Engineer: A lone tyrosine on a helix marks this site on ribosomal-protein-alanine acetyltransferase, from an unclassified Alteromonas.

The target sequence is MPAAPFPILTSERLILNELKKTDRKQIFEIFSDPDVTAHYDVERFKEIKEAVQLIKYFSSRFETRTGIRWAIRKKGEPKLIGSCGFNSWNEFDASVILGYDLAPKHWGKGFVSEAVKCILDYVFSAKFPIKINRVESLILPSNLPSISVTLRAGFEFEGVMREKCFCNGAFHDMNLYSLIRKDYEAA

The starting 66-residue minibinder is MDLLKYYTYAMLLVAYRQDREEFNEAWSEYKRTGSQEAYNEAMEDAAEMEEVKKAIPEALKEMLAQ

Backbone model:
Amino acid sequence: MPAAPFPILTSERLILNELKKTDRKQIFEIFSDPDVTAHYDVERFKEIKEAVQLIKYFSSRFETRTGIRWAIRKKGEPKLIGSCGFNSWNEFDASVILGYDLAPKHWGKGFVSEAVKCILDYVFSAKFPIKINRVESLILPSNLPSISVTLRAGFEFEGVMREKCFCNGAFHDMNLYSLIRKDYEAA
Amino acid sequence: MDLLKYYTYAMLLVAYRQDREEFNEAWSEYKRTGSQEAYNEAMEDAAEMEEVKKAIPEALKEMLAQ
């Protein structure tokens, strides 16, 4: 029963590697924070076992070739500061959806932009298990920091998906951004 | 039912195998050492295996209806 090894990526300041059960405390801290979860379609965590379940969920997606999620770690520091990856792999349409999170105390230091560049280089490379043409990002219109990260990464705004997300008891519009291979390669 | 919202049939099969592997590891540690922590972990893994197992038939039905 051979599993493909989890790809480890490095950037100037970061190591991106597999989420582990020992990351549950840092994952819980991120996903139980109301300032963080205001931007996600996941309910705020109340128990640490929900963090363990999330880690197992991402592992299951990787094994079934439907997603990948990296722990974001600063070089020399084993504790996770956030996570990032690609969800909803659609092999027929050659597309994936970008997602990421970061602990609030690490905001404003360019870590998300650095991690996103690193995983975009990987997803468009020959090393990624499927050939990808399109990376999508869905972002709440009020989430200006995430919009800025996405635009700096070379994504193009495509429009508003009206009431796309039912989150926190209400329907929300989502901005759709995309980066296609032609644009990535021309950059 | 959070499992059916987020997991496909294939993902549930993987989750079940992963839980079984974790259970086997924790149970072996318990048998070797008598560790209460290892026992509790094994019991948590077994409980999750039952939850996953219950979701598998409905997930298969949903897959076949596509």

Analyst: Every structure and outcome here is computed, with no experimental confirmation. Mutations are in the binder, and the residues they touch are the target's.

Engineer: The start has no reliable pose. How does methionine 11 to tyrosine, glutamine 18 to lysine and glutamate 22 to aspartate, all in helix 1, rank against it?

Analyst: Below it, in predicted binding. This candidate also lacks a pose, so no contacts explain the drop.

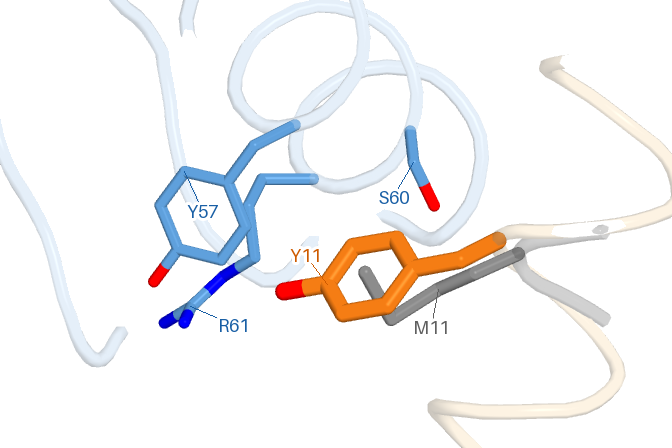
Methionine 11 to tyrosine near Arg61, old binder overlaid on the new pose, with the old side chain gray, the new orange and target residues blue. Here and below, any dashes link polar atoms that lie close in one sampled model; the text goes by what most predictions agree on, which may be fewer bonds.

Engineer: Is leucine 3 to isoleucine, in the opening loop, with methionine 11 to glutamate, predicted to bind weaker or stronger than the start?

Analyst: Stronger, by prediction, making it the current lead. Ile3 rests against Phe45, Glu50 and Gln53. Glu11 touches Ser60, salt-bridges Arg61 and hydrogen-bonds Thr66. Together they may anchor both ends of the site.

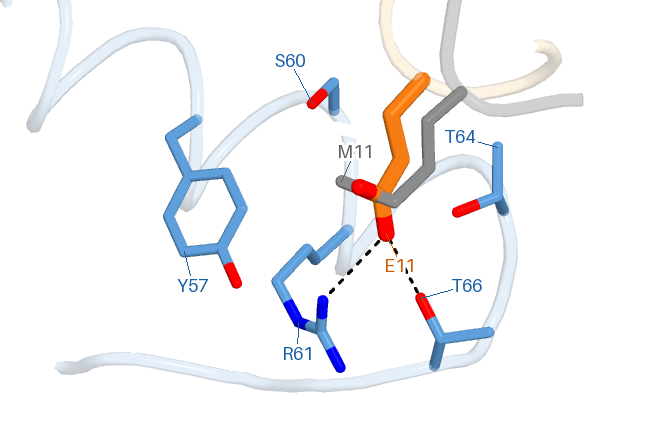
Methionine 11 to glutamate, with Arg61 and Thr66.

Engineer: Is the lead improved by methionine 1 to histidine, isoleucine 3 to tryptophan and valine 14 to arginine? Met1 touches Val42, Glu43, Phe45 and Glu50; Val14 touches Ser60 and Glu63.

Analyst: It appears not; predicted binding worsens sharply. The pose is lost, perhaps because bulkier side chains crowd close contacts.

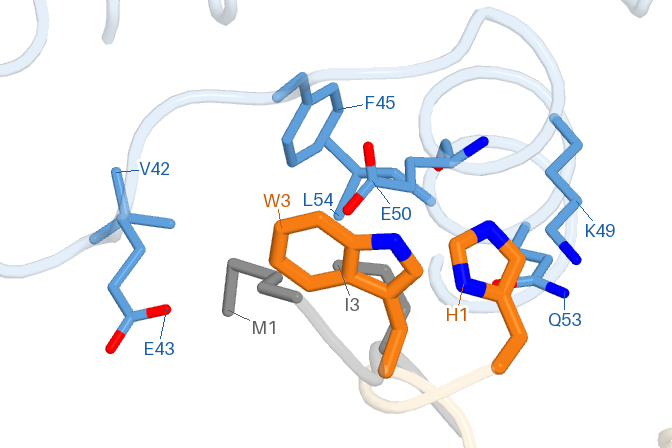
Isoleucine 3 to tryptophan and methionine 1 to histidine near Phe45, overlaid on the earlier pose.

Engineer: Leucine 4 to aspartate gives up a residue touching Gln53, and comes with valine 14 to alanine. Stronger or weaker?

Analyst: Much weaker, the prediction says. No dependable pose remains. Both mutations remove nonpolar surface, so either could be responsible.

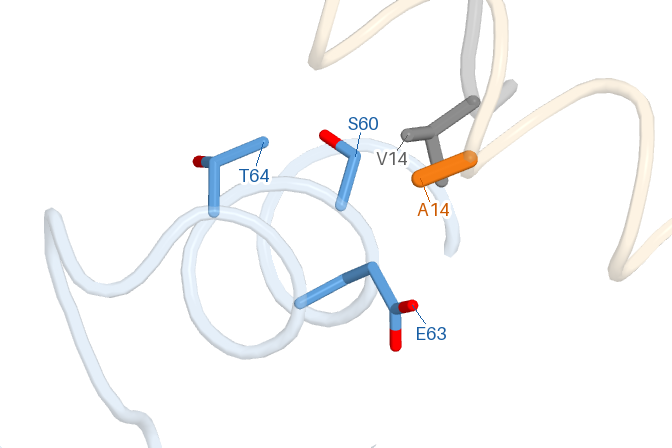
Valine 14 to alanine, with Ser60, Glu63 and Thr64.

Engineer: How does leucine 4 to histidine with tyrosine 7 to methionine rank? Tyr7 lies against Lys56 and Tyr57, hydrogen-bonding the backbone of Gln53 and Tyr57.

Analyst: Below the lead, as modelled. Placement becomes uncertain; a flexible methionine may substitute poorly for a ring, though His4 could also matter.

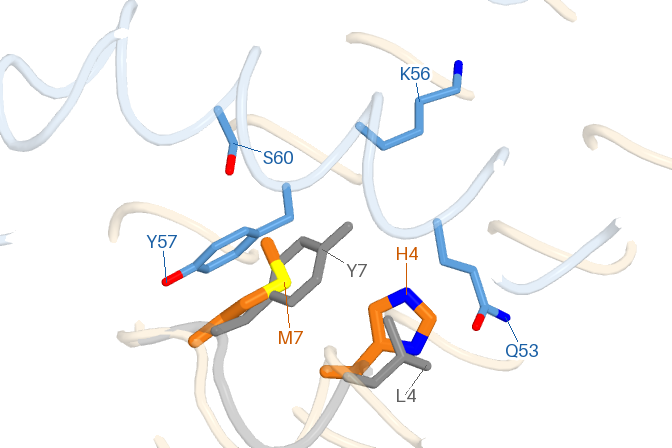
Tyrosine 7 to methionine and leucine 4 to histidine, with Gln53 and Tyr57.

Engineer: With tyrosine 7 to phenylalanine, glutamate 44 to methionine and lysine 54 to glutamate, is predicted binding weaker or stronger? The latter two, in helix 2, have no steady contacts.

Analyst: Stronger, by prediction, and all three carry forward. Phe7 still meets Lys56 and Tyr57, suggesting the hydroxyl is dispensable. Met44 reaches Arg24, which binder Glu41 now salt-bridges, while Glu54 makes no lasting contact. The credit cannot be divided.

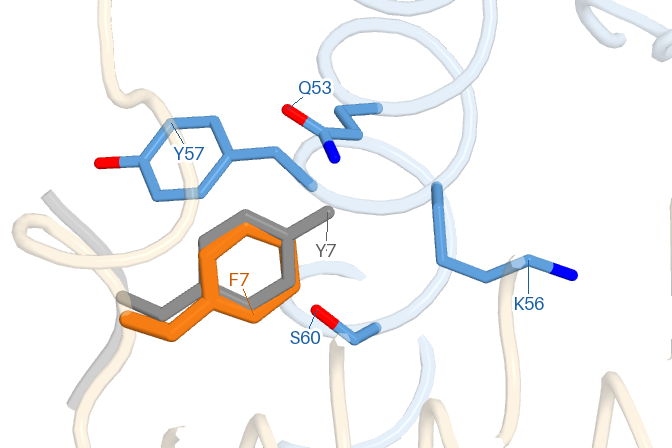
Tyrosine 7 to phenylalanine, with Lys56 and Tyr57.

Engineer: Ile3 now touches Phe45, Glu50, Gln53 and Leu54. Does isoleucine 3 to alanine improve the binder?

Analyst: It appears not; computed binding falls steeply. Ala3 only grazes Gln53, so this hydrophobic patch probably needs a larger side chain.

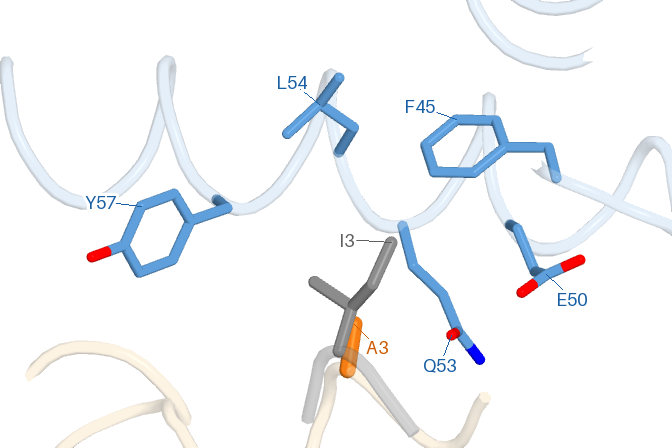
Isoleucine 3 to alanine, with Phe45 and Leu54.

Engineer: Take methionine 1 to histidine, isoleucine 3 to glutamate, methionine 44 to phenylalanine and glutamate 48 to glutamine, where Glu48 brushes Gln53. Stronger or weaker?

Analyst: Far weaker, in the model, with no settled pose. A carboxylate beside Phe45 and Glu50 is a plausible cause, but is not isolated.

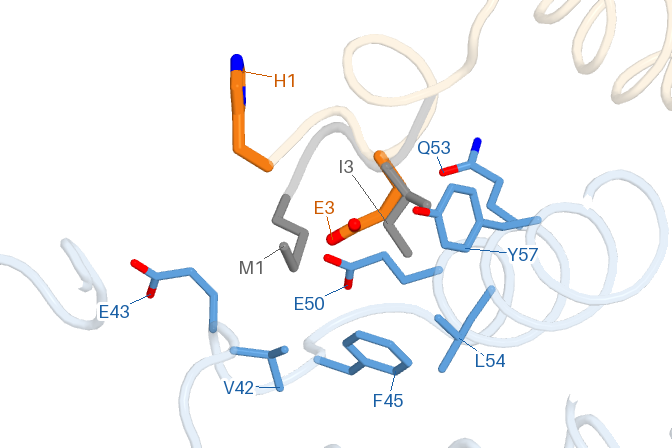
Isoleucine 3 to glutamate and methionine 1 to histidine, with Phe45 and Glu50.

Engineer: The binder's Tyr6 hardly reaches Tyr57. How does tyrosine 6 to methionine rank?

Analyst: Above the lead in predicted binding, so it takes over. Met6 settles against Tyr57, probably because its flexible chain can follow the ring.

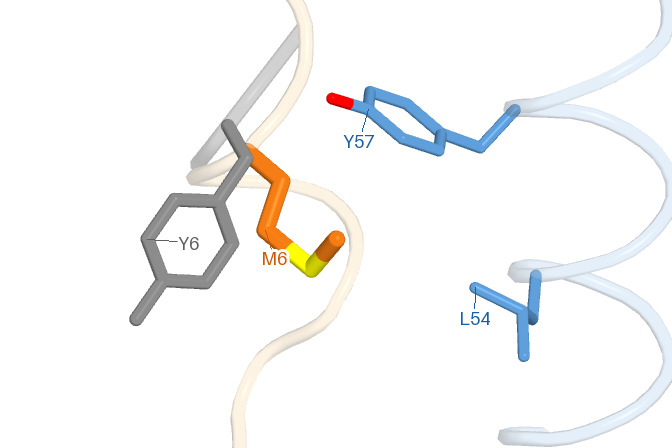
Tyrosine 6 to methionine, with Leu54 and Tyr57.

Engineer: Ala10 skims Thr64, and Glu11 pairs with Arg61. Is alanine 10 to serine with glutamate 11 to threonine expected to bind weaker or stronger?

Analyst: Much weaker, as modelled. Ser10 still skims Thr64. Thr11 touches Ser60, Arg61 and Thr64, but the salt bridge and Thr66 hydrogen bond vanish, which may explain it.

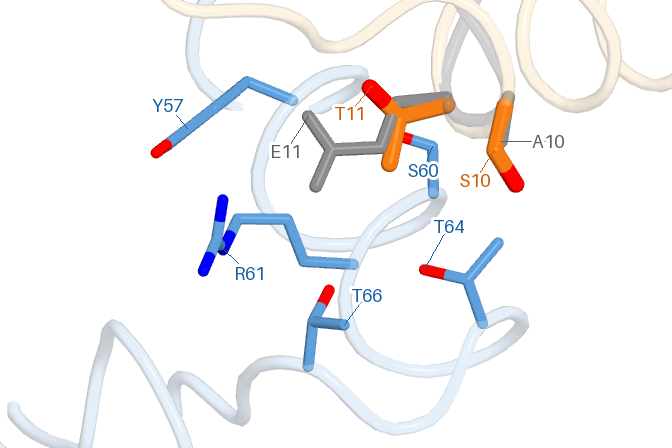
Glutamate 11 to threonine and alanine 10 to serine, with Arg61 and Thr64.

Engineer: Do aspartate 19 to threonine, glutamate 48 to leucine and glutamate 51 to alanine help? Asp19 salt-bridges Lys56, Glu48 brushes Gln53, and Glu51 hydrogen-bonds it.

Analyst: It appears so; predicted binding improves, and this becomes the lead. Thr19 and Ala51 keep only faint contacts, but Leu48 leans on Lys56, and binder Gln18 gains a hydrogen bond to it. Covering the lysine's hydrocarbon stem may outweigh the lost bonds.

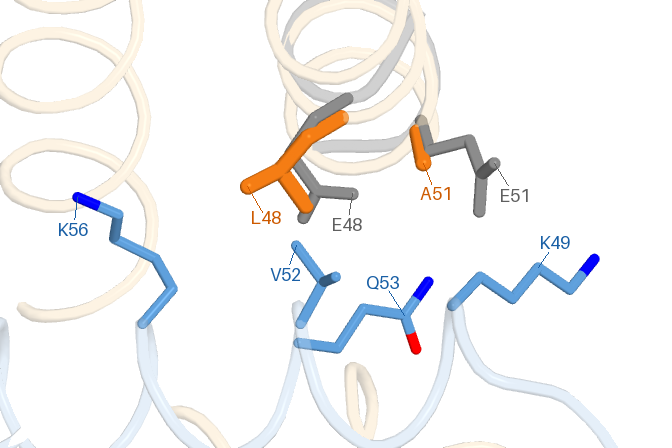
Glutamate 48 to leucine and glutamate 51 to alanine, with Gln53 and Lys56.

Engineer: Glu11 still holds Arg61 and Thr66. Is glutamate 11 to threonine, alone, stronger or weaker?

Analyst: Far weaker, as computed. The pose dissolves, so this mutation suffices. Threonine presumably lacks the necessary reach and charge.

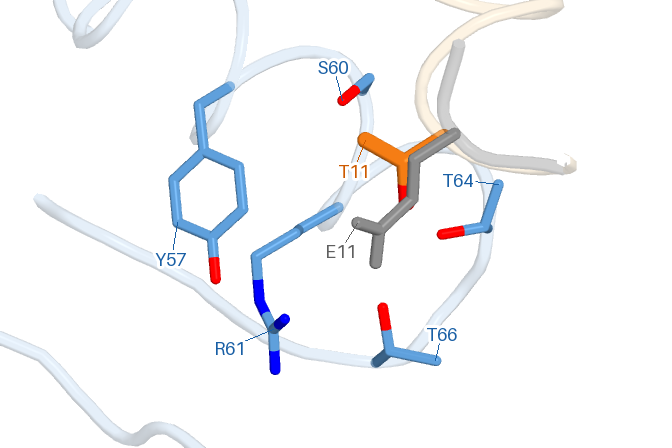
Glutamate 11 to threonine near Arg61, overlaid on the earlier pose.

Engineer: Gln18 hydrogen-bonds Lys56, Ser59 and Glu63. How does glutamine 18 to asparagine rank?

Analyst: Below the lead, by prediction. Asn18 keeps only Glu63, apparently too short to span all three. Binder Thr19 picks up Lys56, but Glu41 loses its bridge to Arg24.

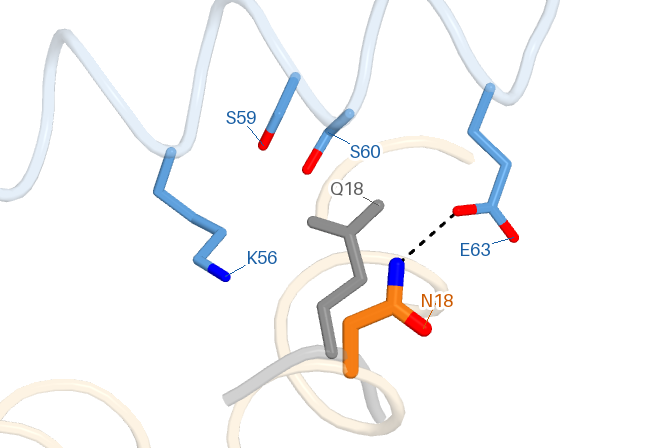
Glutamine 18 to asparagine, with Lys56, Ser59 and Glu63.

Engineer: Would glutamine 18 to serine, glutamate 41 to arginine and leucine 48 to arginine make predicted binding weaker or stronger? Glu41 bridges Lys21 and Arg24; Leu48 covers Lys56.

Analyst: Much weaker is the expectation. No credible pose survives. The arginines would face positive charges and serine is shorter still, so all are suspects.

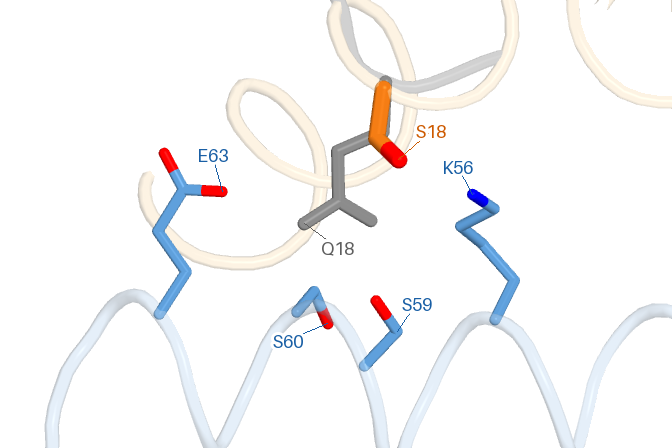
Glutamine 18 to serine near Ser59 and Glu63, overlaid on the earlier pose.

Engineer: Is the binder improved by glutamate 22 to aspartate, glutamate 37 to aspartate, glutamate 62 to proline and methionine 63 to lysine? Only Glu22 has steady contacts, bridging Lys21 and Lys56.

Analyst: It appears so in the model, and all four are kept. Asp22 touches Lys21 but bridges only Lys56, the others stay off the interface, and binder Gln18 loses its Lys56 hydrogen bond. The contacts don't explain this gain.

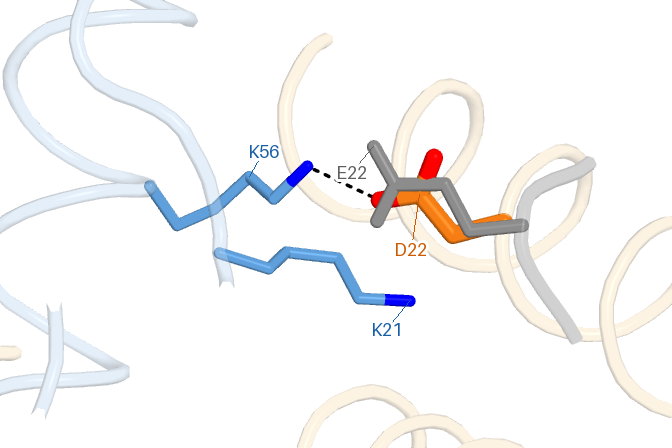
Glutamate 22 to aspartate, with Lys21 and Lys56.

Engineer: Consider methionine 6 to arginine, glutamate 11 to glutamine and lysine 61 to arginine. Met6 touches Tyr57, Glu11 bridges Arg61, and binder Lys61 has no steady partner. Stronger or weaker?

Analyst: Predicted to be much weaker. Arg6 still meets Tyr57, and binder position 61 stays unengaged. Gln11 keeps the Thr66 hydrogen bond without the salt bridge, pointing to charge, though the other mutations may contribute.

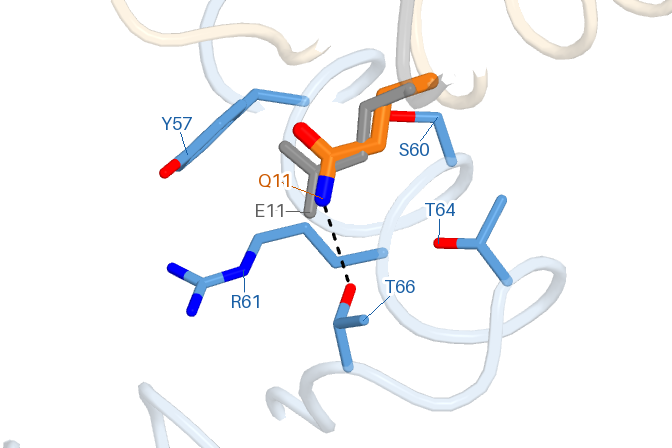
Glutamate 11 to glutamine, with Arg61 and Thr66.

Engineer: How does leucine 4 to methionine, phenylalanine 7 to leucine, glutamate 11 to glutamine and arginine 17 to glutamate rank? Leu4 touches Gln53, Phe7 meets Lys56 and Tyr57, and Arg17 bridges Glu63.

Analyst: Far below the lead, by prediction, with no trustworthy pose. Removing a ring and both salt-bridging charges offers several possible causes.

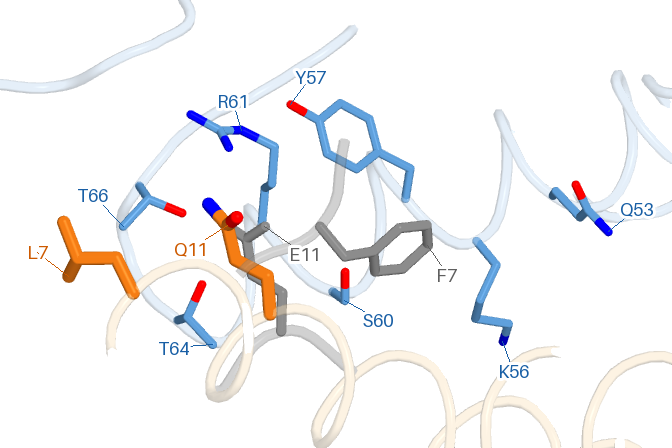
Glutamate 11 to glutamine and phenylalanine 7 to leucine near Arg61 and Tyr57, overlaid on the earlier pose.

Engineer: Is the candidate with phenylalanine 7 to leucine, glutamate 41 to glutamine and leucine 48 to methionine predicted to bind weaker or stronger? These positions touch Tyr57, Lys21, Arg24 and Lys56.

Analyst: Much weaker, as computed. The pose again disappears, perhaps through losing the ring or the charge, though nothing separates the three.

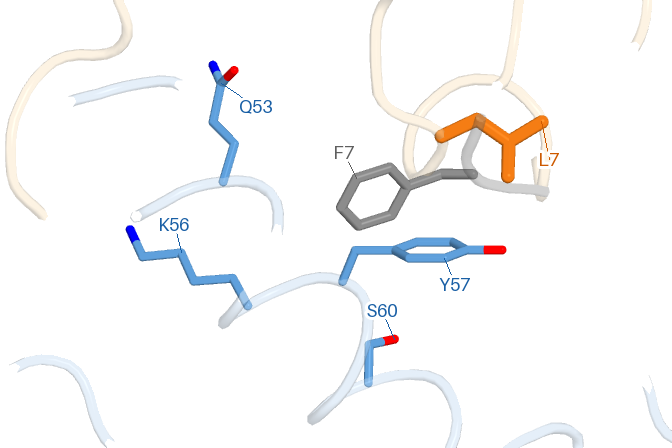
Phenylalanine 7 to leucine, with Lys56 and Tyr57.

Engineer: Which design is best overall?

Analyst: The lead that gained Asp22, Asp37, Pro62 and Lys63. It has a confident modelled interface and far better predicted binding than the start.

Its sequence is MDILKMFTYAELLVAYRQTREDFNEAWSEYKRTGSQDAYNEAMMDAALMEAVKEAIPEALKPKLAQ

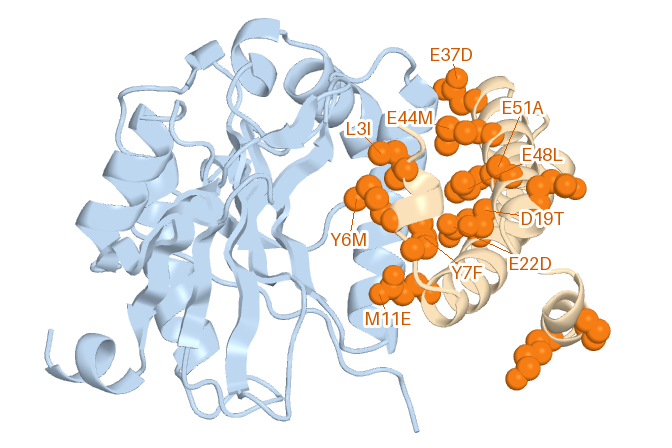
The final complex, target pale blue and binder pale orange, with side chains changed from the start as orange spheres.

Engineer: What does this target want from a binder?

Analyst: The predictions favor isoleucine at 3 against Phe45, methionine at 6 against Tyr57, glutamate at 11 for Arg61 and Thr66, and glutamine at 18 to reach Ser59 and Glu63. Less certainly, since these change only in groups, they favor an aromatic ring at 7, nonpolar residues at 4, 14, 44 and 48, arginine at 17, and acids at 22 and 41 facing Lys21, Arg24 and Lys56. They disfavor shrinking positions 3 or 18, neutralizing position 11 and, tentatively, setting positive charges against that basic cluster.